A binder for this site on the dTTP/UTP pyrophosphatase of Nitrosospira multiformis had to cope with a largely polar surface. Arginines, lysine and acidic residues lay among small nonpolar patches, many of them in loops. Polar groups are already well served by water, so the chemical problem was to cover them without leaving them short of partners.

Target sequence: MTFVENRIYLASRSPRRQELLKQIGVDFMVLPLREALPRIPDVDETPLPQESPPEYVERIARVKAETGRKRMSERGWADFPVLGADTAVVLNGRIFGKPENPLHAKQMLRALSGQIHEVLTAAAVAAGNGTRVCLSRSSVRFRNLGEQEIDHYLACDEAYDKAGAYAIQGRAAVFISGISGSYSGVVGLPLFETAQLLEESAIRIFQ

Starting minibinder, 74 residues: SLAQHYVRYGIFKLKKRLARRAQDQGQPPPAGVDAAKYNTDGADDDADTTDEQDLAMTALLQRLLAVLQRLENQ

The two are predicted to dock like this:
Amino acid sequence: MTFVENRIYLASRSPRRQELLKQIGVDFMVLPLREALPRIPDVDETPLPQESPPEYVERIARVKAETGRKRMSERGWADFPVLGADTAVVLNGRIFGKPENPLHAKQMLRALSGQIHEVLTAAAVAAGNGTRVCLSRSSVRFRNLGEQEIDHYLACDEAYDKAGAYAIQGRAAVFISGISGSYSGVVGLPLFETAQLLEESAIRIFQ
Amino acid sequence: SLAQHYVRYGIFKLKKRLARRAQDQGQPPPAGVDAAKYNTDGADDDADTTDEQDLAMTALLQRLLAVLQRLENQ
Repeated sequence: MTFVENRIYLASRSPRRQELLKQIGVDFMVLPLREALPRIPDVDETPLPQESPPEYVERIARVKAETGRKRMSERGWADFPVLGADTAVVLNGRIFGKPENPLHAKQMLRALSGQIHEVLTAAAVAAGNGTRVCLSRSSVRFRNLGEQEIDHYLACDEAYDKAGAYAIQGRAAVFISGISGSYSGVVGLPLFETAQLLEESAIRIFQ
Repeated sequence: SLAQHYVRYGIFKLKKRLARRAQDQGQPPPAGVDAAKYNTDGADDDADTTDEQDLAMTALLQRLLAVLQRLENQ
């Protein structure tokens, strides 16, 4: 059996996802998605009617990976598997996306304060033999947060491009009293599940 | 204060756009912008790609930082 070259494309500019792939020794190149005019993004992330949070996250990860394959071919890039991912913070069935403004970020942190919420991260690998998707579901417990510490946290320039207005790998670690599930999934890419998807596409993690 | 948060948010968005542009041009970002801090997938959908617009954004960043400094000193 002959294995294909051990390289993939990552359809994400996320530094955290890049660092996680590096952590497990995966050879990758970033495949930028956004080639259309600013008004038309490569992936429409609008939720569908009656779509559950797990269904939403899996769909977006799949569409990112598949769109990346399309862009790979259009750009004349070598044929490698494409990895896409999407992360959602969920409390009481409601998805907390990236904050739209500072007040929205404060409202998110107030809502998460003193609660256990879920972090759902899907990863999808699109290859010549189709697209495979996995879902990581984790629970994160926040202690009660004071208003002043929320203000100070938002001032540290970490929250505004993160689902739920926080990053576990950053300064919000001091808000988190417990986690159940995949730490790497909460960060943004569930490495256990991703490694299995990659091996199913003939990408060896240990060579 | 809320005003400080909105100024900081403007600074965040501007740094993110500058980081994305530097990545797209294969150049280092302007001083004070750490490209490793930002996920630029969701950068604002501005089509700002000209060198003249980059200079304007850098100047705006410096003005916003000065405004923030004054607000914090009150």

All structures and binding outcomes here were predicted by computer, and none was measured.

In the starting model, the binder's first helix ran past target P102 and Y160 toward target R13, and a binder loop lay against target S12, R13, S14 and D161. Each mutant was made from the best design so far, called the reference, and compared with it. The starting design was the first reference.

The first substitution, Y9R, replaced a helix tyrosine that hydrogen-bonded to the backbone of target E100 and rested against N101, P102 and Y160. When assessed, the mutant was predicted to underperform the reference. It could not be placed reliably on the target. Arginine can donate hydrogen bonds, but its flexible, charged chain was probably a poor stand-in for a broad aromatic ring.

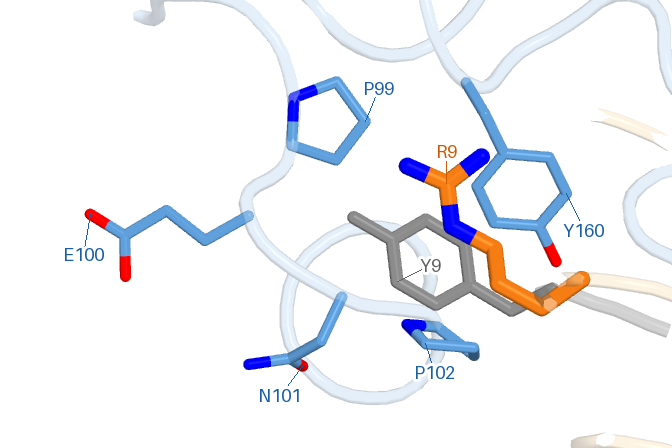
Y9R near target P99, E100, N101, P102 and Y160, with the old side chain gray, the new one orange and target residues blue. The close-ups each come from a single predicted structure, whose polar contacts are dashed; the text goes by what most predictions agree on, which may be fewer bonds.

A36G removed the methyl group of a loop alanine that grazed target P15 and R16. The prediction placed this mutant level with the reference. Glycine kept a faint contact with P15, suggesting that the methyl had contributed little.

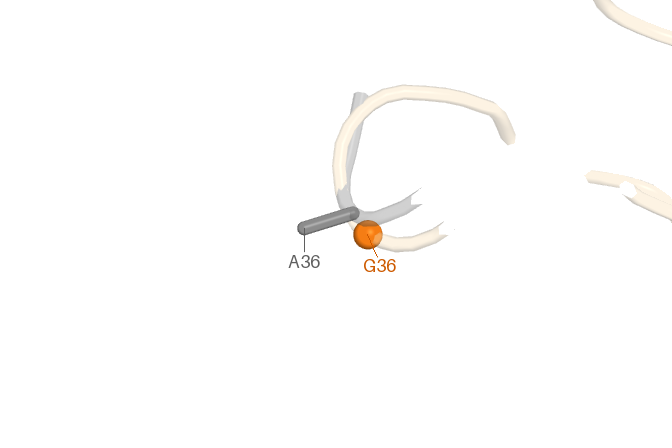
A36G in the binder loop, with no target residue near enough to be drawn.

In R8G, the helix lost an arginine that leaned on target A155. The resulting binder was expected to hold the target about as tightly as the reference. Glycine only skimmed target A155, D157 and Y160. Binder S1 and H5 gained backbone hydrogen bonds to target D151 and Y160, respectively, while binder Y9 lost its bond to E100. Gains and losses may have cancelled.

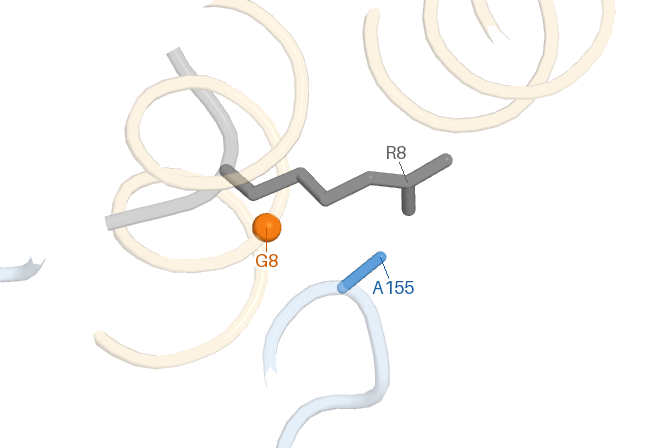
R8G beside target A155.

The next mutant combined Y9D, at the tyrosine lying against target P102 and Y160, with D44Q, at a loop position without a lasting target contact. The pair seemed to leave predicted affinity lower. No dependable bound structure emerged. A short carboxylate would hardly cover the surface that tyrosine had, making Y9D the likelier cause, although the two substitutions were not separated.

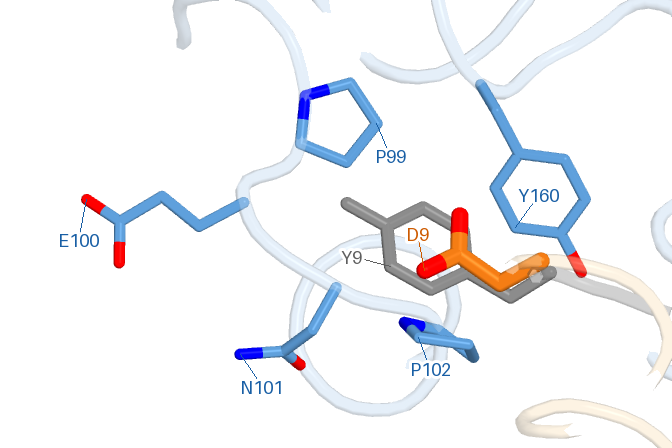
Y9D with target P99, E100, N101, P102 and Y160.

F12L changed the helix phenylalanine that sat against target D157, Y160 and D161. In the calculation, this binder fell short of the reference. Its position on the target was uncertain. Since leucine is also nonpolar, hydrophobicity alone appeared insufficient here, and its branched shape may have fitted less well than the flat ring.

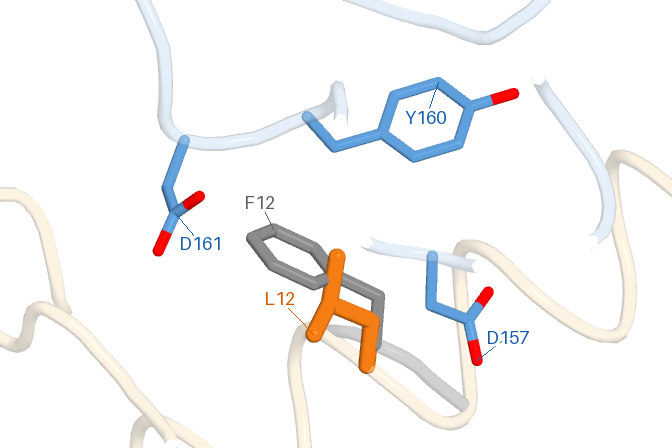
F12L beside target D157, Y160 and D161.

T40N exchanged a loop threonine that only brushed target R13. Modelling put the mutant on a par with the reference. Asparagine settled against R13, and binder K16 and R20 formed salt bridges with target D161 and E35, respectively. However, binder Q23 and D41 lost their hydrogen bonds to R13, so the substitution apparently traded one set of polar contacts for another.

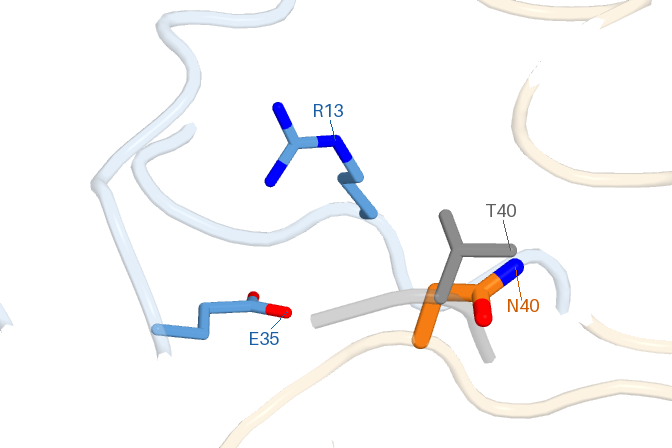
T40N near target R13 and E35.

H5Y and Y6N altered neighbouring helix residues that both touched target P102, with the histidine also hydrogen-bonding to target D151. The result was a predicted looser binder than the reference. The model gave no trustworthy arrangement of the complex. Added bulk at position 5 or loss of the ring at position 6 could have been responsible.

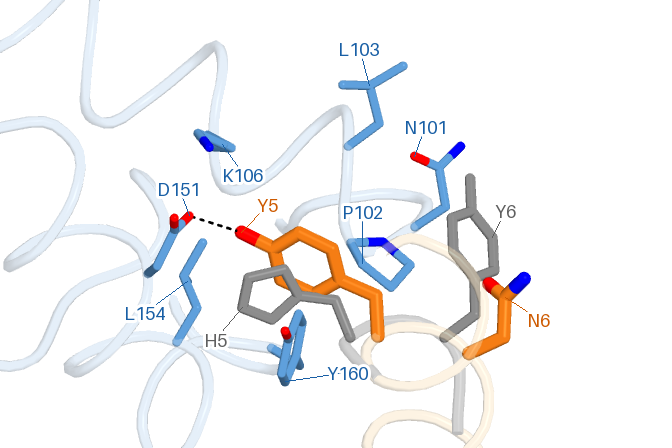
H5Y and Y6N among target residues including N101, P102, L103 and D151.

F12D put a carboxylate where the phenyl ring had met target D157, Y160 and D161, and came with D44Q at the loop position that had no regular partner. Computed affinity appeared to drop. No binding geometry could be assigned with confidence, but repulsion from the target's aspartates was a plausible explanation. A contribution from D44Q could not be excluded.

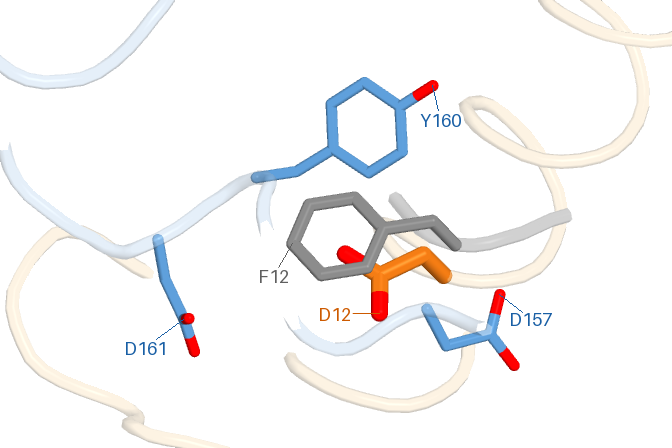
F12D facing target D157, Y160 and D161.

Y6I and Y9I replaced both helix tyrosines that contacted target P102, including the one bonded to the E100 backbone. On assessment, the mutant was predicted to do worse than the reference. Its contacts remained unresolved. Isoleucine offers neither a flat face nor a hydroxyl, and either loss may have mattered.

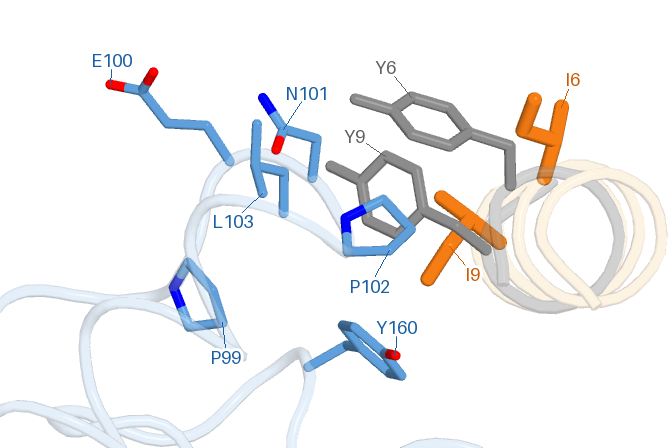
Y6I and Y9I near target E100, N101, P102, L103 and Y160.

H5R and D24S changed opposite ends of the helix, where the histidine bonded to target D151 and the aspartate formed a salt bridge with target R13. The calculation placed the mutant below the reference. It yielded no reliable docked structure. Arginine might have been too long for the space beside D151 despite its complementary charge, or the missing aspartate might have been costly.

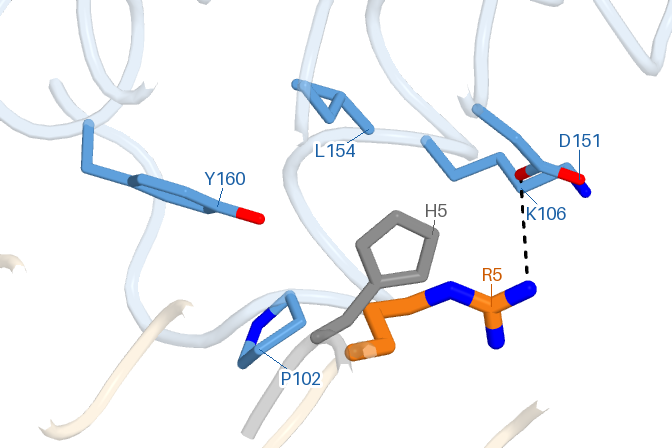
H5R with target P102, K106, D151, L154 and Y160.

H5I and F12Q replaced the histidine beside target P102 and D151 and the phenylalanine beside target D157, Y160 and D161. This mutant was modelled as binding about as tightly as the reference. Isoleucine lay against target P102 and A155, while glutamine kept contact with D157 and Y160 and hydrogen-bonded to the D157 backbone. A neutral amide may thus have made up for the ring in a way that leucine and aspartate could not, though H5I might also have offset a loss.

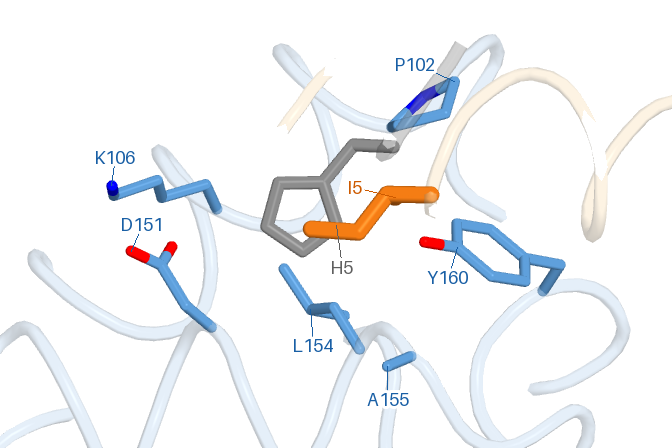
H5I among target residues including P102, D151, L154 and A155.

R20A removed a helix arginine pressed close to the like charge of target R13, and D45S changed a loop aspartate at the fringe of target R34, P38 and R39. Together they seemed to leave predicted affinity where it was. Alanine scarcely reached R13, and serine hydrogen-bonded to it. These contacts did not explain why relieving an apparent repulsion brought no gain.

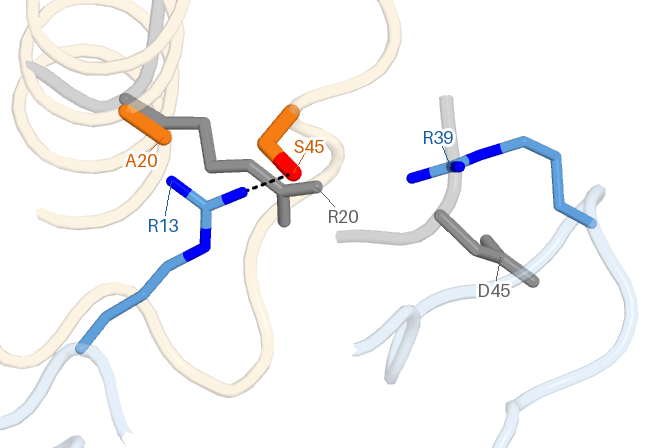
D45S and R20A near target R13 and R39, with the old binder laid onto the new pose.

A43G trimmed a loop alanine that had no persistent contact with the target. The binder was predicted to perform like the reference. Glycine lightly touched target E35, and binder N39 gained packing against target D161, changes that were apparently too small to matter.

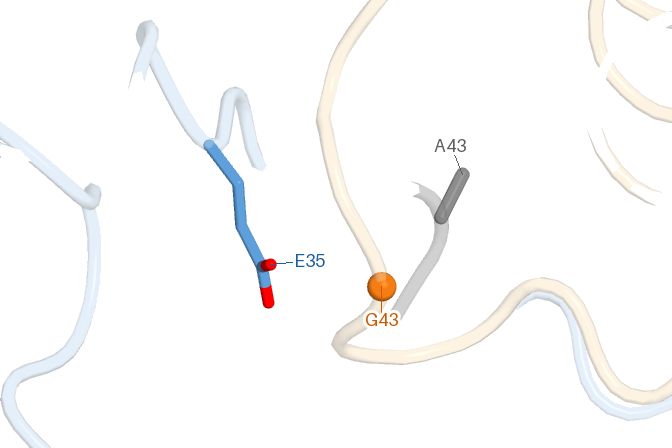
A43G beside target E35.

Y9H placed a smaller ring at the helix position contacting target E100, N101, P102 and Y160, while K37H replaced a loop lysine in marginal contact with target C156, D157, D161 and K162. The prediction ranked the mutant below the reference. How it would sit on the target was unclear. Histidine may have lacked tyrosine's reach, in keeping with the other replacements at position 9, but K37H could have shared the blame.

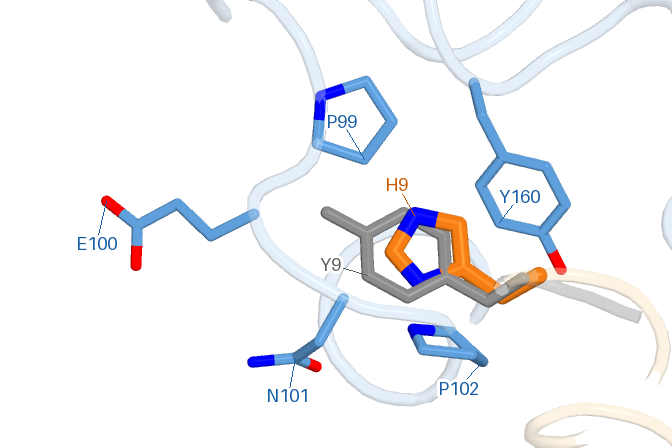
Y9H near target P99, E100, N101, P102 and Y160.

H5N exchanged the histidine that touched target P102 and bonded to D151 for a smaller amide. The resulting binder was predicted to be far tighter than the reference. Asparagine hydrogen-bonded to the backbone of D151 and nestled against target L154. Binder L2 gained contact with target P102, Y6 with target N101, and N39 with target D161, although binder Y38 lost its bond to target D157. A compact polar side chain probably let the helix seat more closely, which would also fit the absence of any gain in mutants bearing tyrosine, arginine or isoleucine here. H5N was carried forward in the new reference.

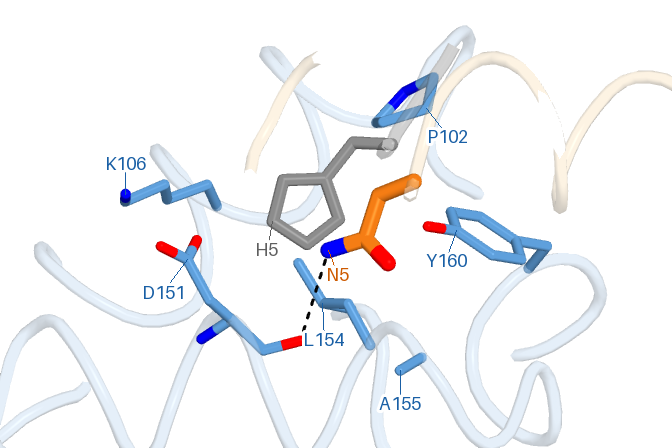
H5N with target P102, K106, D151, L154, A155 and Y160.

N39D and A43D added negative charge to the loop. The asparagine had touched target S14 and D161, bonding to the latter through its own backbone, whereas the alanine had no steady partner. The pair appeared to raise predicted affinity. D39 kept those contacts and added a salt bridge to target K98. D43 paired with target R34, lay against P41 and D42, and bonded to the D42 backbone, while binder G42 and D46 also engaged R34. Charge complementarity probably helped, though neither substitution could be credited alone. Both joined H5N in the reference.

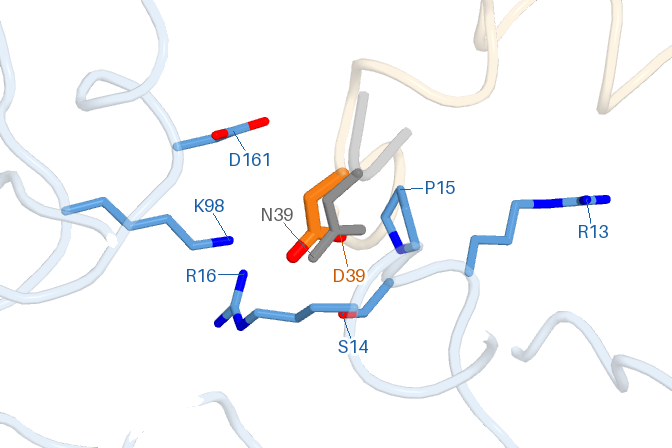
N39D among target R13, S14, P15, R16, K98 and D161.

G42K and D43L replaced the loop glycine whose backbone bonded to target R34 and D42, and the aspartate paired with R34. Assessed together, they were predicted to underperform the reference. Lysine formed a salt bridge with target E45, but leucine made only glancing contact with target E35, and binder D46 lost its bridge to R34. The new ion pair apparently did not repay the loss of the network around R34.

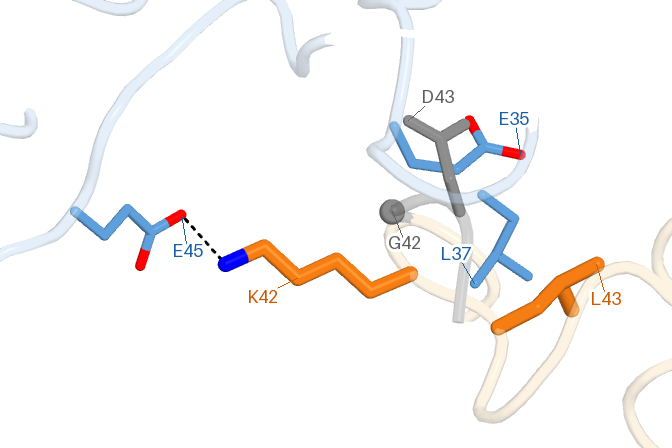
D43L and G42K near target E35, L37 and E45, with the old binder laid onto the new pose.

Q23E and T40D introduced acids at a helix glutamine resting on target R13 and a loop threonine just within reach of target R13 and R34. Modelling placed this mutant below the reference. E23 stayed against R13, D40 formed a salt bridge and a backbone hydrogen bond with R34, and binder D39 and D41 gained bridges to target R16 and R17, respectively. Meanwhile, binder G42 lost its bond to R34, and D41 its packing on R13. The contacts did not readily explain the decline, although crowding and desolvating more carboxylates may have cost more than the bridges returned.

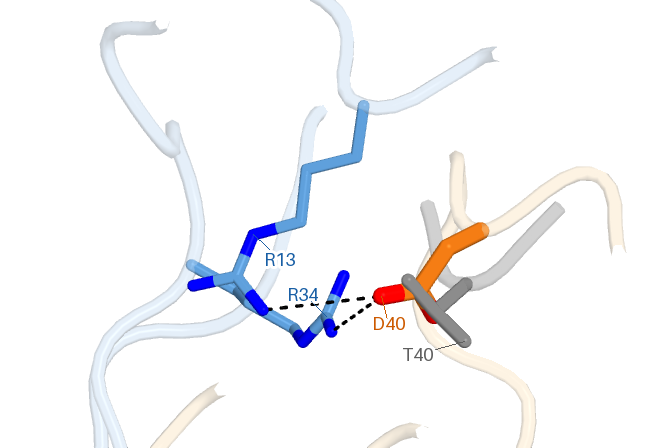
T40D beside target R13 and R34.

The best design overall carried H5N, N39D and A43D. Its interface was modelled with confidence, and it was predicted to bind far better than the start.

Final sequence: SLAQNYVRYGIFKLKKRLARRAQDQGQPPPAGVDAAKYDTDGDDDDADTTDEQDLAMTALLQRLLAVLQRLENQ

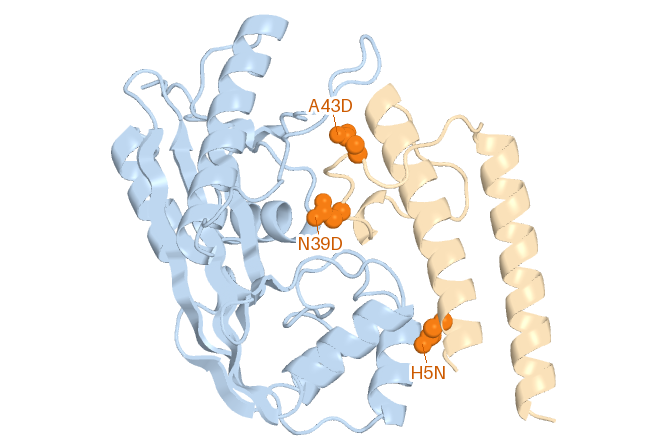
The whole final complex, with the target pale blue, the binder pale orange and the side chains that differ from the start as orange spheres.

Taken together, the predictions favored a binder that joined a closely fitted helix to an acidic loop. On the helix, they favored a small amide at position 5 to meet the backbone of target D151, and tyrosine at position 9 to cover target P102 and Y160 while bonding to the E100 backbone. Tyrosine at position 6 also seemed worth keeping, although it was never changed alone. Position 12 suited phenylalanine, with glutamine tolerated alongside H5I. In the loop, the preferred design had aspartates at positions 39 and 43, facing target K98 and R34, supported by binder D41 at target S12 and R13 and by binder G42 and D46 at R34.

The predictions argued against replacing binder Y9, placing leucine or aspartate at position 12, or disturbing G42 and D43 together. Less directly, they discouraged large side chains at position 5. Further acids at positions 23 and 40 were also disfavored as a pair, so the placement of negative charge appeared to matter more than its amount.